A loop histidine flanked by serines marks the site on the target, a DUF4286 family protein from Myxococcia, here paired with a 70-residue minibinder. All structures and effects described are computed predictions, not experimental measurements.

Target sequence: MERGVMLVLSNATDASRLEEFNRWYDEIHVHEVLEVPGVVAATRYELDEDQMMPGDDGFGRRFLVVYELESEDLRSVRDAIRATSGQRSHSDLLELDPLPALAIFRRLGPRVEG

Starting binder sequence: NNGPVSEEIRSELVRKLMRYKREKKPTAKEFKSEALQVAADLSMQNGLSQAQAAQLRALARAVHKREFGR

In silico complex, binder last:
Amino acid sequence: MERGVMLVLSNATDASRLEEFNRWYDEIHVHEVLEVPGVVAATRYELDEDQMMPGDDGFGRRFLVVYELESEDLRSVRDAIRATSGQRSHSDLLELDPLPALAIFRRLGPRVEG
Amino acid sequence: NNGPVSEEIRSELVRKLMRYKREKKPTAKEFKSEALQVAADLSMQNGLSQAQAAQLRALARAVHKREFGR
């Protein structure tokens, strides 16, 4: 069993519609991505106002979702997300120019708690 | 790969957008939003690099400008 995360950093297209953007994301979009086999959980975050260094800006994106991935082969999850990209709901609320930043990370070891 | 996006993929983008315009009769704003979405979907489906995806976004913007003007 392989485990990892997919990080997606994004913006809303319109600062005056942030509530609508977050509602669409929370109630529709994350659930559509969770339907992809191997995408097992999602946690959303917003860029905090106080960063370790003044001027840090989340790589120019205000919102983060962390999808937890579990599969016998994480490449199959990537391929399934890519293949189904056109099947999810479209929204003018998500900034696509520029595109969201995505990265997949393979888990190195068990979760460490403190 | 920063090479040019294939004519097949470029043609598919244009075909999808012209079909969308014909079938849904969108406003200029709705068309632009859909054009960017279709460009993103085709980029993902075809495993395009960020540079290639930017080419599709540029084409989507050009089709929008062509169909709805300045």

The binder's second helix lies against target Arg82, Ser85 and Gly86, which are helical, and the loop residues His90, Asp92 and Leu96. Its third helix meets target Asp97 and Leu99. Each mutant is made from the working design, the best binder so far, and compared with it.

## Mutant 1

The mutation p.Arg57Ile is predicted to boost binding. In the binder's third helix, Arg57 packs against target Asp97 and Leu99 and forms a salt bridge with the aspartate. Isoleucine gives up the bridge but keeps the packing, while binder Ser33 loses contact with target Asp92. A compact hydrophobic side chain may suit Leu99 better than a flexible, charged one. Ile57 enters the working design.

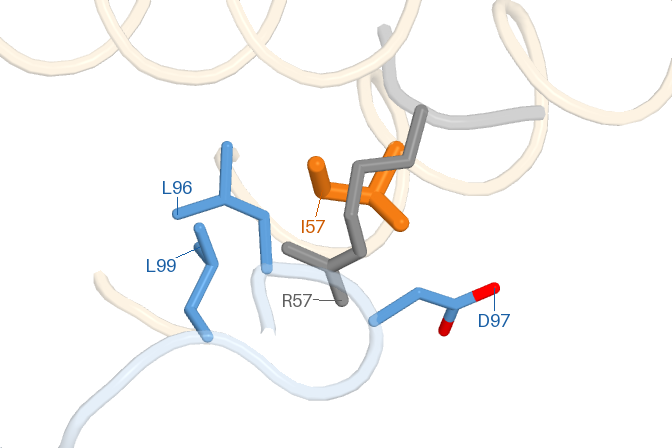
Close-up of p.Arg57Ile, with the old side chain in gray, the new one in orange and target Leu96, Asp97 and Leu99 in blue. The close-ups each come from a single predicted structure, whose polar contacts are dashed; the text goes by what most predictions agree on, which may be fewer bonds.

## Mutant 2

Together, p.Asp41Asn, p.Gln50Ile and p.Arg61Ser are predicted to weaken binding. Binder Asp41 hydrogen-bonds to target Ser85 and packs against Gly86, whereas asparagine only grazes them. Serine at 61 cannot replace the salt bridge to target Asp97, and neither residue at 50 makes lasting contact. Either loss could be responsible, and the working design is unchanged.

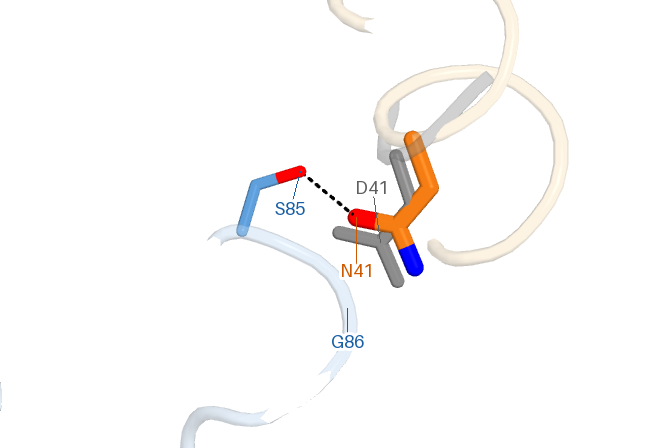
The p.Asp41Asn mutation beside target Ser85 and Gly86.

## Mutant 3

With p.Glu34Gln, predicted binding is essentially unchanged. Glu34, in the binder's second helix, only brushes target His90, and glutamine has no persistent partner. The charge seems to contribute little in this background. Glu34 stays.

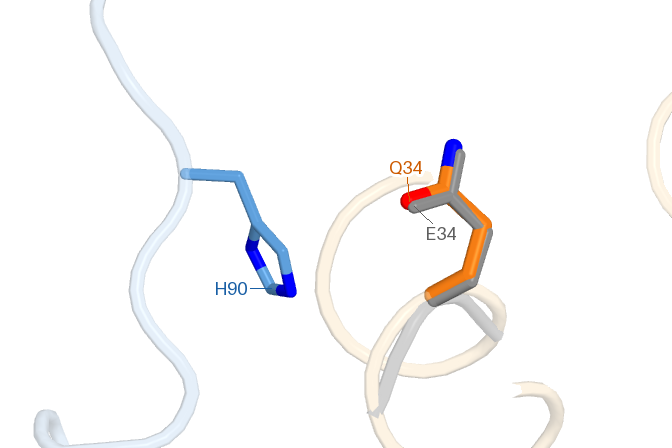
The p.Glu34Gln mutation near target His90.

## Mutant 4

The combination of p.Gln37Met, p.Gln45Met and p.Ile57Val underperforms in silico. Binder Met37 keeps the glutamine's packing against target His90 and Leu96 and adds Ser91. Position 45 remains peripheral, and Val57, though smaller than isoleucine, still meets target Asp97 and Leu99. These contacts offer no clear explanation, and none of the mutations is kept.

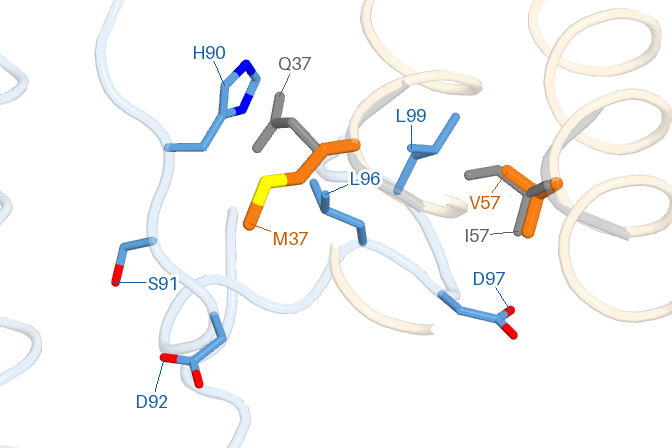
The p.Gln37Met and p.Ile57Val mutations with target His90, Ser91, Leu96, Asp97 and Leu99.

## Mutant 5

The p.Gln50Tyr mutation is predicted to stabilize the complex. Gln50, in the binder's third helix, has no consistent target contact, but tyrosine hydrogen-bonds to the backbone of target Leu102. Its long, rigid side chain probably helps by placing a hydroxyl at this strand. The gain comes despite lost packing between binder Leu36 and target Asp97, and between binder Met44 and target Arg82. Tyr50 is carried forward.

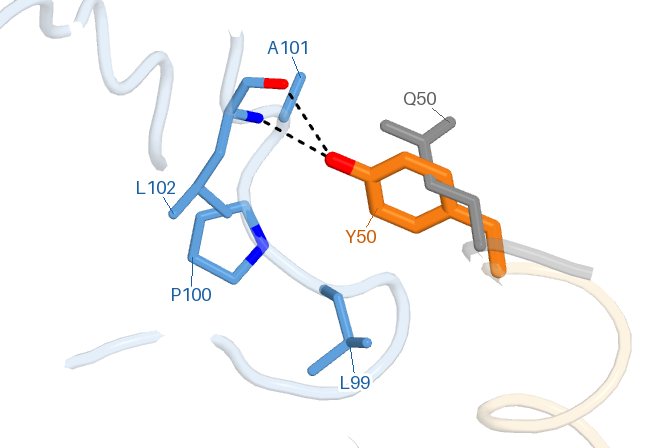
The p.Gln50Tyr mutation alongside target Leu99, Pro100, Ala101 and Leu102.

## Mutant 6

For p.Asp41Glu, the predicted effect is negative. The longer acid still packs against target Gly86, but its hydrogen bond moves from Ser85 to His90. Binder Met44 and Tyr50 gain packing against target Arg82 and Ala101, respectively, so the decline is not simply a loss of contact. The lost serine bond or the added flexibility may be the cost. Asp41 is retained.

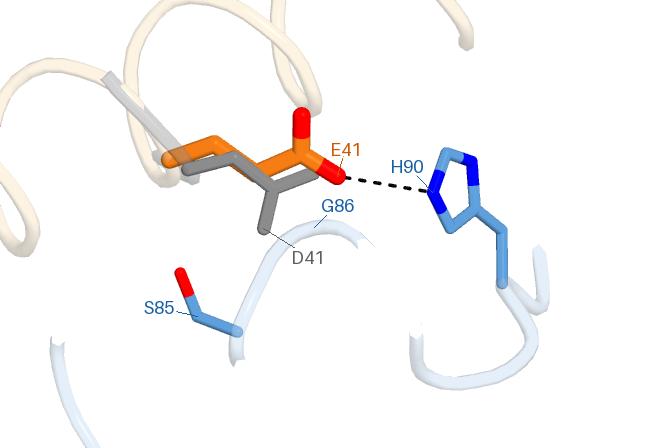
The p.Asp41Glu mutation with target Ser85, Gly86 and His90.

## Mutant 7

Introducing p.Glu34Asp, p.Ala40Glu and p.Met44Leu is predicted to diminish binding. In the binder's second helix, position 40 trades packing on target Leu96 for Leu99, and position 44 trades Ser85 for Arg82. Position 34 stays marginal, while binder Ser33 regains target Asp92. A carboxylate near the leucines may be unfavorable, although its effect is not isolated. The working design stands.

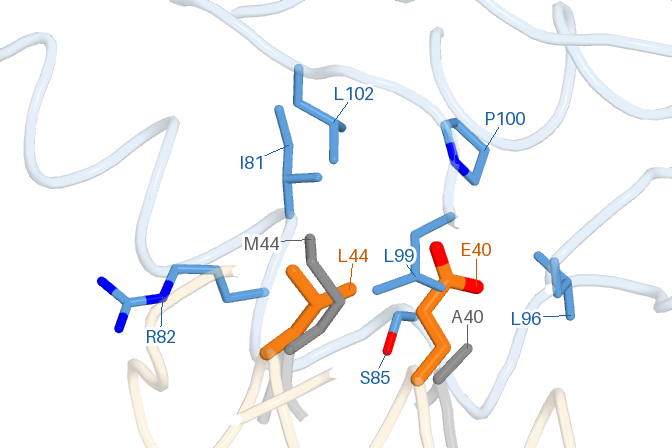
The p.Met44Leu and p.Ala40Glu mutations among target Arg82, Ser85, Leu96 and Leu99.

## Mutant 8

The mutant carrying p.Ser33Asn, p.Gln37His and p.Asp41Tyr outperforms the working design in silico. Binder Ser33 hydrogen-bonds to target His90; asparagine bonds to that residue's backbone and packs against Asp92. Binder His37 preserves the packing on target His90 and Leu96 and adds a hydrogen bond to the Ser91 backbone. Binder Tyr41 exchanges the bond to target Ser85 for packing across Ser85, Gly86 and His90.

These positions occupy successive turns of one helical face and plausibly complement the loop together. None can be credited alone, and all are adopted.

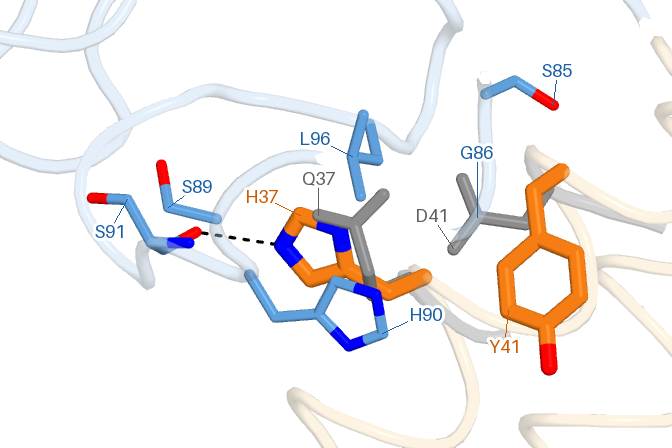
The p.Gln37His and p.Asp41Tyr mutations against target Ser85, Gly86, His90, Ser91 and Leu96.

## Mutant 9

The p.Leu36Ala mutation is predicted to destabilize the complex. Both side chains pack against target Leu96 from the binder's second helix, but a methyl group presumably buries less of that hydrophobic surface. Leu36 remains.

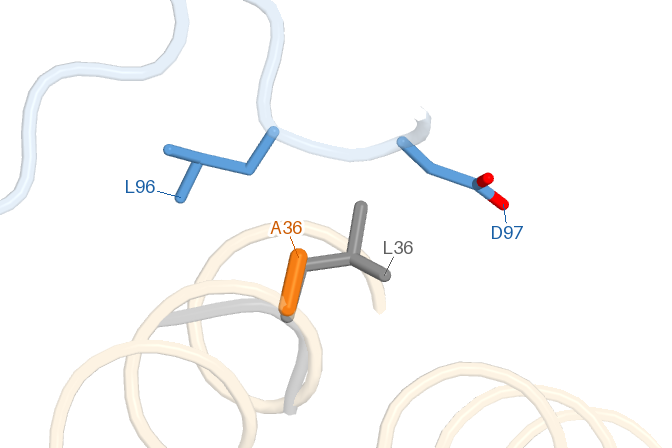
The p.Leu36Ala mutation next to target Leu96 and Asp97.

## Mutant 10

With p.Leu36Gly, binding is predicted to weaken sharply. Glycine scarcely reaches target Leu96, and binder Ala40 also loses its packing there. Beyond removing hydrophobic surface, glycine may loosen the helix, which would explain a larger penalty than alanine's. The mutation is discarded.

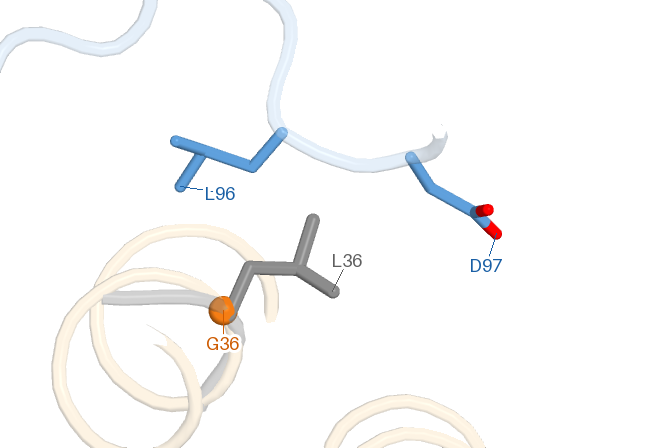
The p.Leu36Gly mutation near target Leu96 and Asp97.

## Mutant 11

The predicted effect of p.His37Tyr, p.Met44His and p.Arg61Tyr is strongly negative. Binder Tyr37 keeps target His90 but leaves Leu96 and Ser91, bonding instead to the backbone of Ser85, Gly86 and Arg88. Binder His44 makes only glancing contacts where methionine packs on target Ser85. Binder Tyr61 replaces the salt bridge to target Asp97 with a hydrogen bond and packing.

Binder Asn33 and Tyr41 also lose their hold on target His90. The new hydrogen bonds apparently cannot offset the disruption, and the set is dropped.

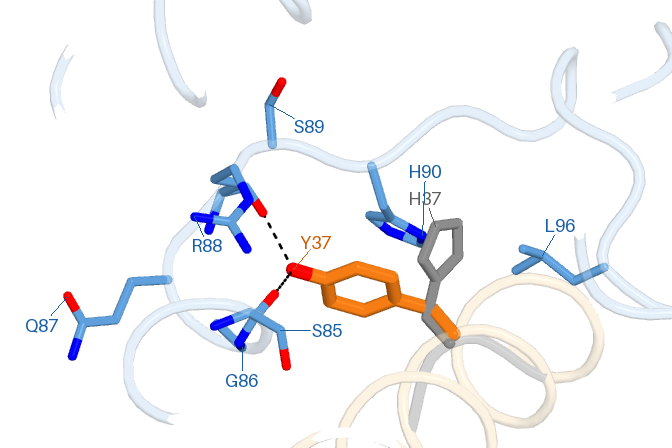
The p.His37Tyr mutation with target Ser85, Gly86, Arg88, His90 and Leu96.

## Mutant 12

The p.Asn33Arg mutation is predicted to diminish binding greatly. Arginine packs against target His90 and Asp92 but loses asparagine's backbone hydrogen bond and forms no salt bridge. Binder Glu34 loses a hydrogen bond it now makes to target His90, and binder His37 releases target Ser91 and Leu96. The bulky side chain likely unsettles the fit along the loop, outweighing new packing between binder Tyr50 and target Ala101. Asn33 is kept.

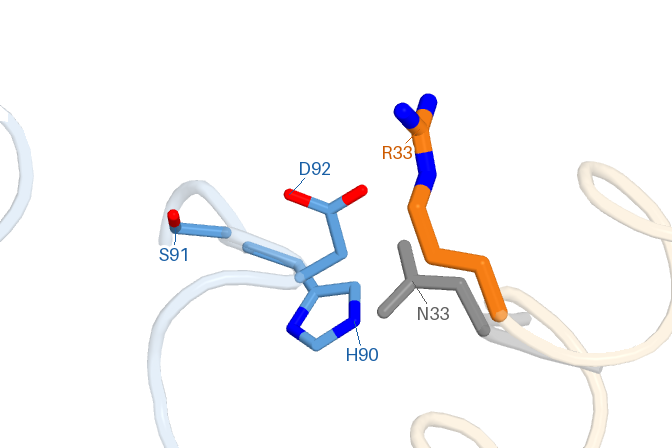
The p.Asn33Arg mutation beside target His90, Ser91 and Asp92.

## Mutant 13

Combined, p.Glu34Gln, p.Gly47Leu and p.Tyr50Glu underperform by a wide margin in silico. The mutant cannot be placed reliably on the target, so its contacts are unknown. It removes the binder side chains that hydrogen-bond to target His90 and Leu102, and replaces a loop glycine near target Arg82 that may permit a turn. Any of these could contribute, and none is carried forward.

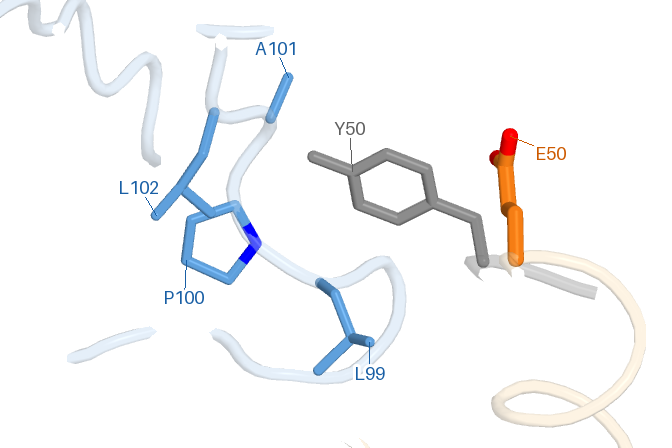
The p.Tyr50Glu mutation with target Leu99, Pro100, Ala101 and Leu102.

## Mutant 14

The predicted effect of p.Arg61Lys is neutral. Lysine preserves the salt bridge from the binder's third helix to target Asp97, suggesting that either positive side chain serves. The working design keeps Arg61.

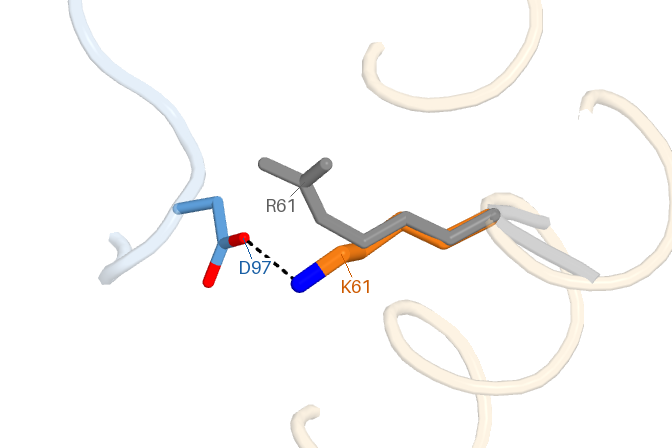
The p.Arg61Lys mutation opposite target Asp97.

## Mutant 15

Jointly, p.Lys29Tyr, p.His37Phe and p.Arg61Ile are predicted to destabilize the complex. Binder Tyr29 removes a positive charge near target Arg17 and gains packing and a hydrogen bond with Asp92. However, binder Phe37 has no polar group for target Ser91 and shifts from Leu96 toward Gly86, while binder Ile61 cannot ion-pair with target Asp97. As in the Tyr37 mutant, binder Asn33 and Tyr41 disengage from target His90. These losses may mask a benefit at 29, and the set is not adopted.

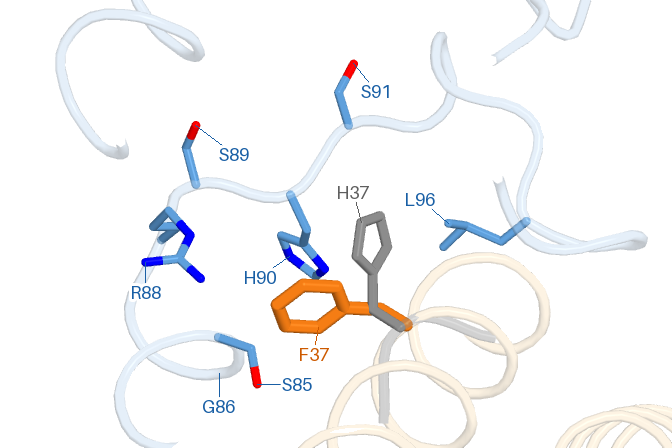
The p.His37Phe mutation among target Gly86, His90, Ser91 and Leu96.

## Mutant 16

The p.Leu36Tyr mutation is predicted to weaken binding. Tyrosine still packs against target Leu96, but binder Ile57 loses target Leu99. The larger ring may displace the neighboring helix; since smaller residues also fare worse, leucine seems well matched to the space. Leu36 stays.

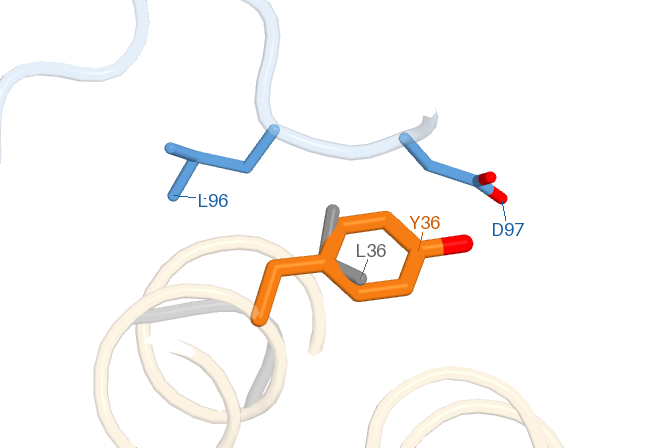
The p.Leu36Tyr mutation beside target Leu96 and Asp97.

## Final design and target preferences

The best design overall is mutant 8, which carries p.Ser33Asn, p.Gln37His, p.Asp41Tyr, p.Gln50Tyr and p.Arg57Ile. It far outperforms the starting binder in silico, and its interface is predicted with confidence.

Final binder sequence: NNGPVSEEIRSELVRKLMRYKREKKPTAKEFKNEALHVAAYLSMQNGLSYAQAAQLIALARAVHKREFGR

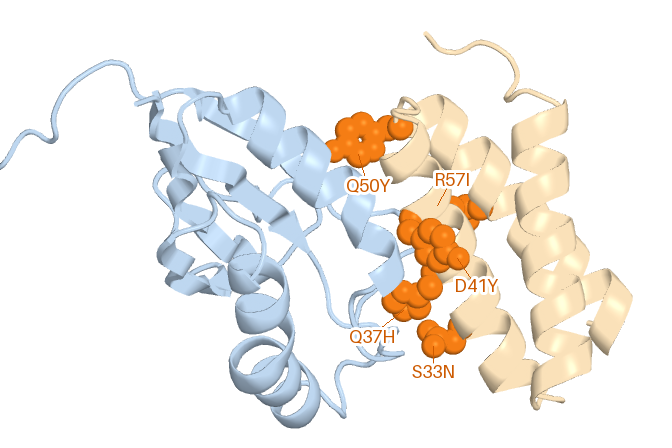
The final complex, with the target in pale blue, the binder in pale orange and side chains that differ from the start as orange spheres.

Around target His90, the predictions favor compact polar residues that reach the loop backbone, binder Asn33 and His37, together with Tyr41 lying across target Ser85, Gly86 and His90. Binder Glu34 and Met44 border this patch. Target Leu96 and Leu99 favor medium-sized aliphatic partners, binder Leu36 and Ile57, with Ala40 alongside. Binder Tyr50 supplies a hydrogen bond to the target Leu102 backbone, and either arginine or lysine at 61 pairs with target Asp97.

The predictions argue against arginine at binder position 33 or 57, glutamate at 41, and alanine, tyrosine or especially glycine at 36. Larger rings at 37, an acid at 40 and an uncharged residue at 61 also look unfavorable, though each appears only alongside other mutations.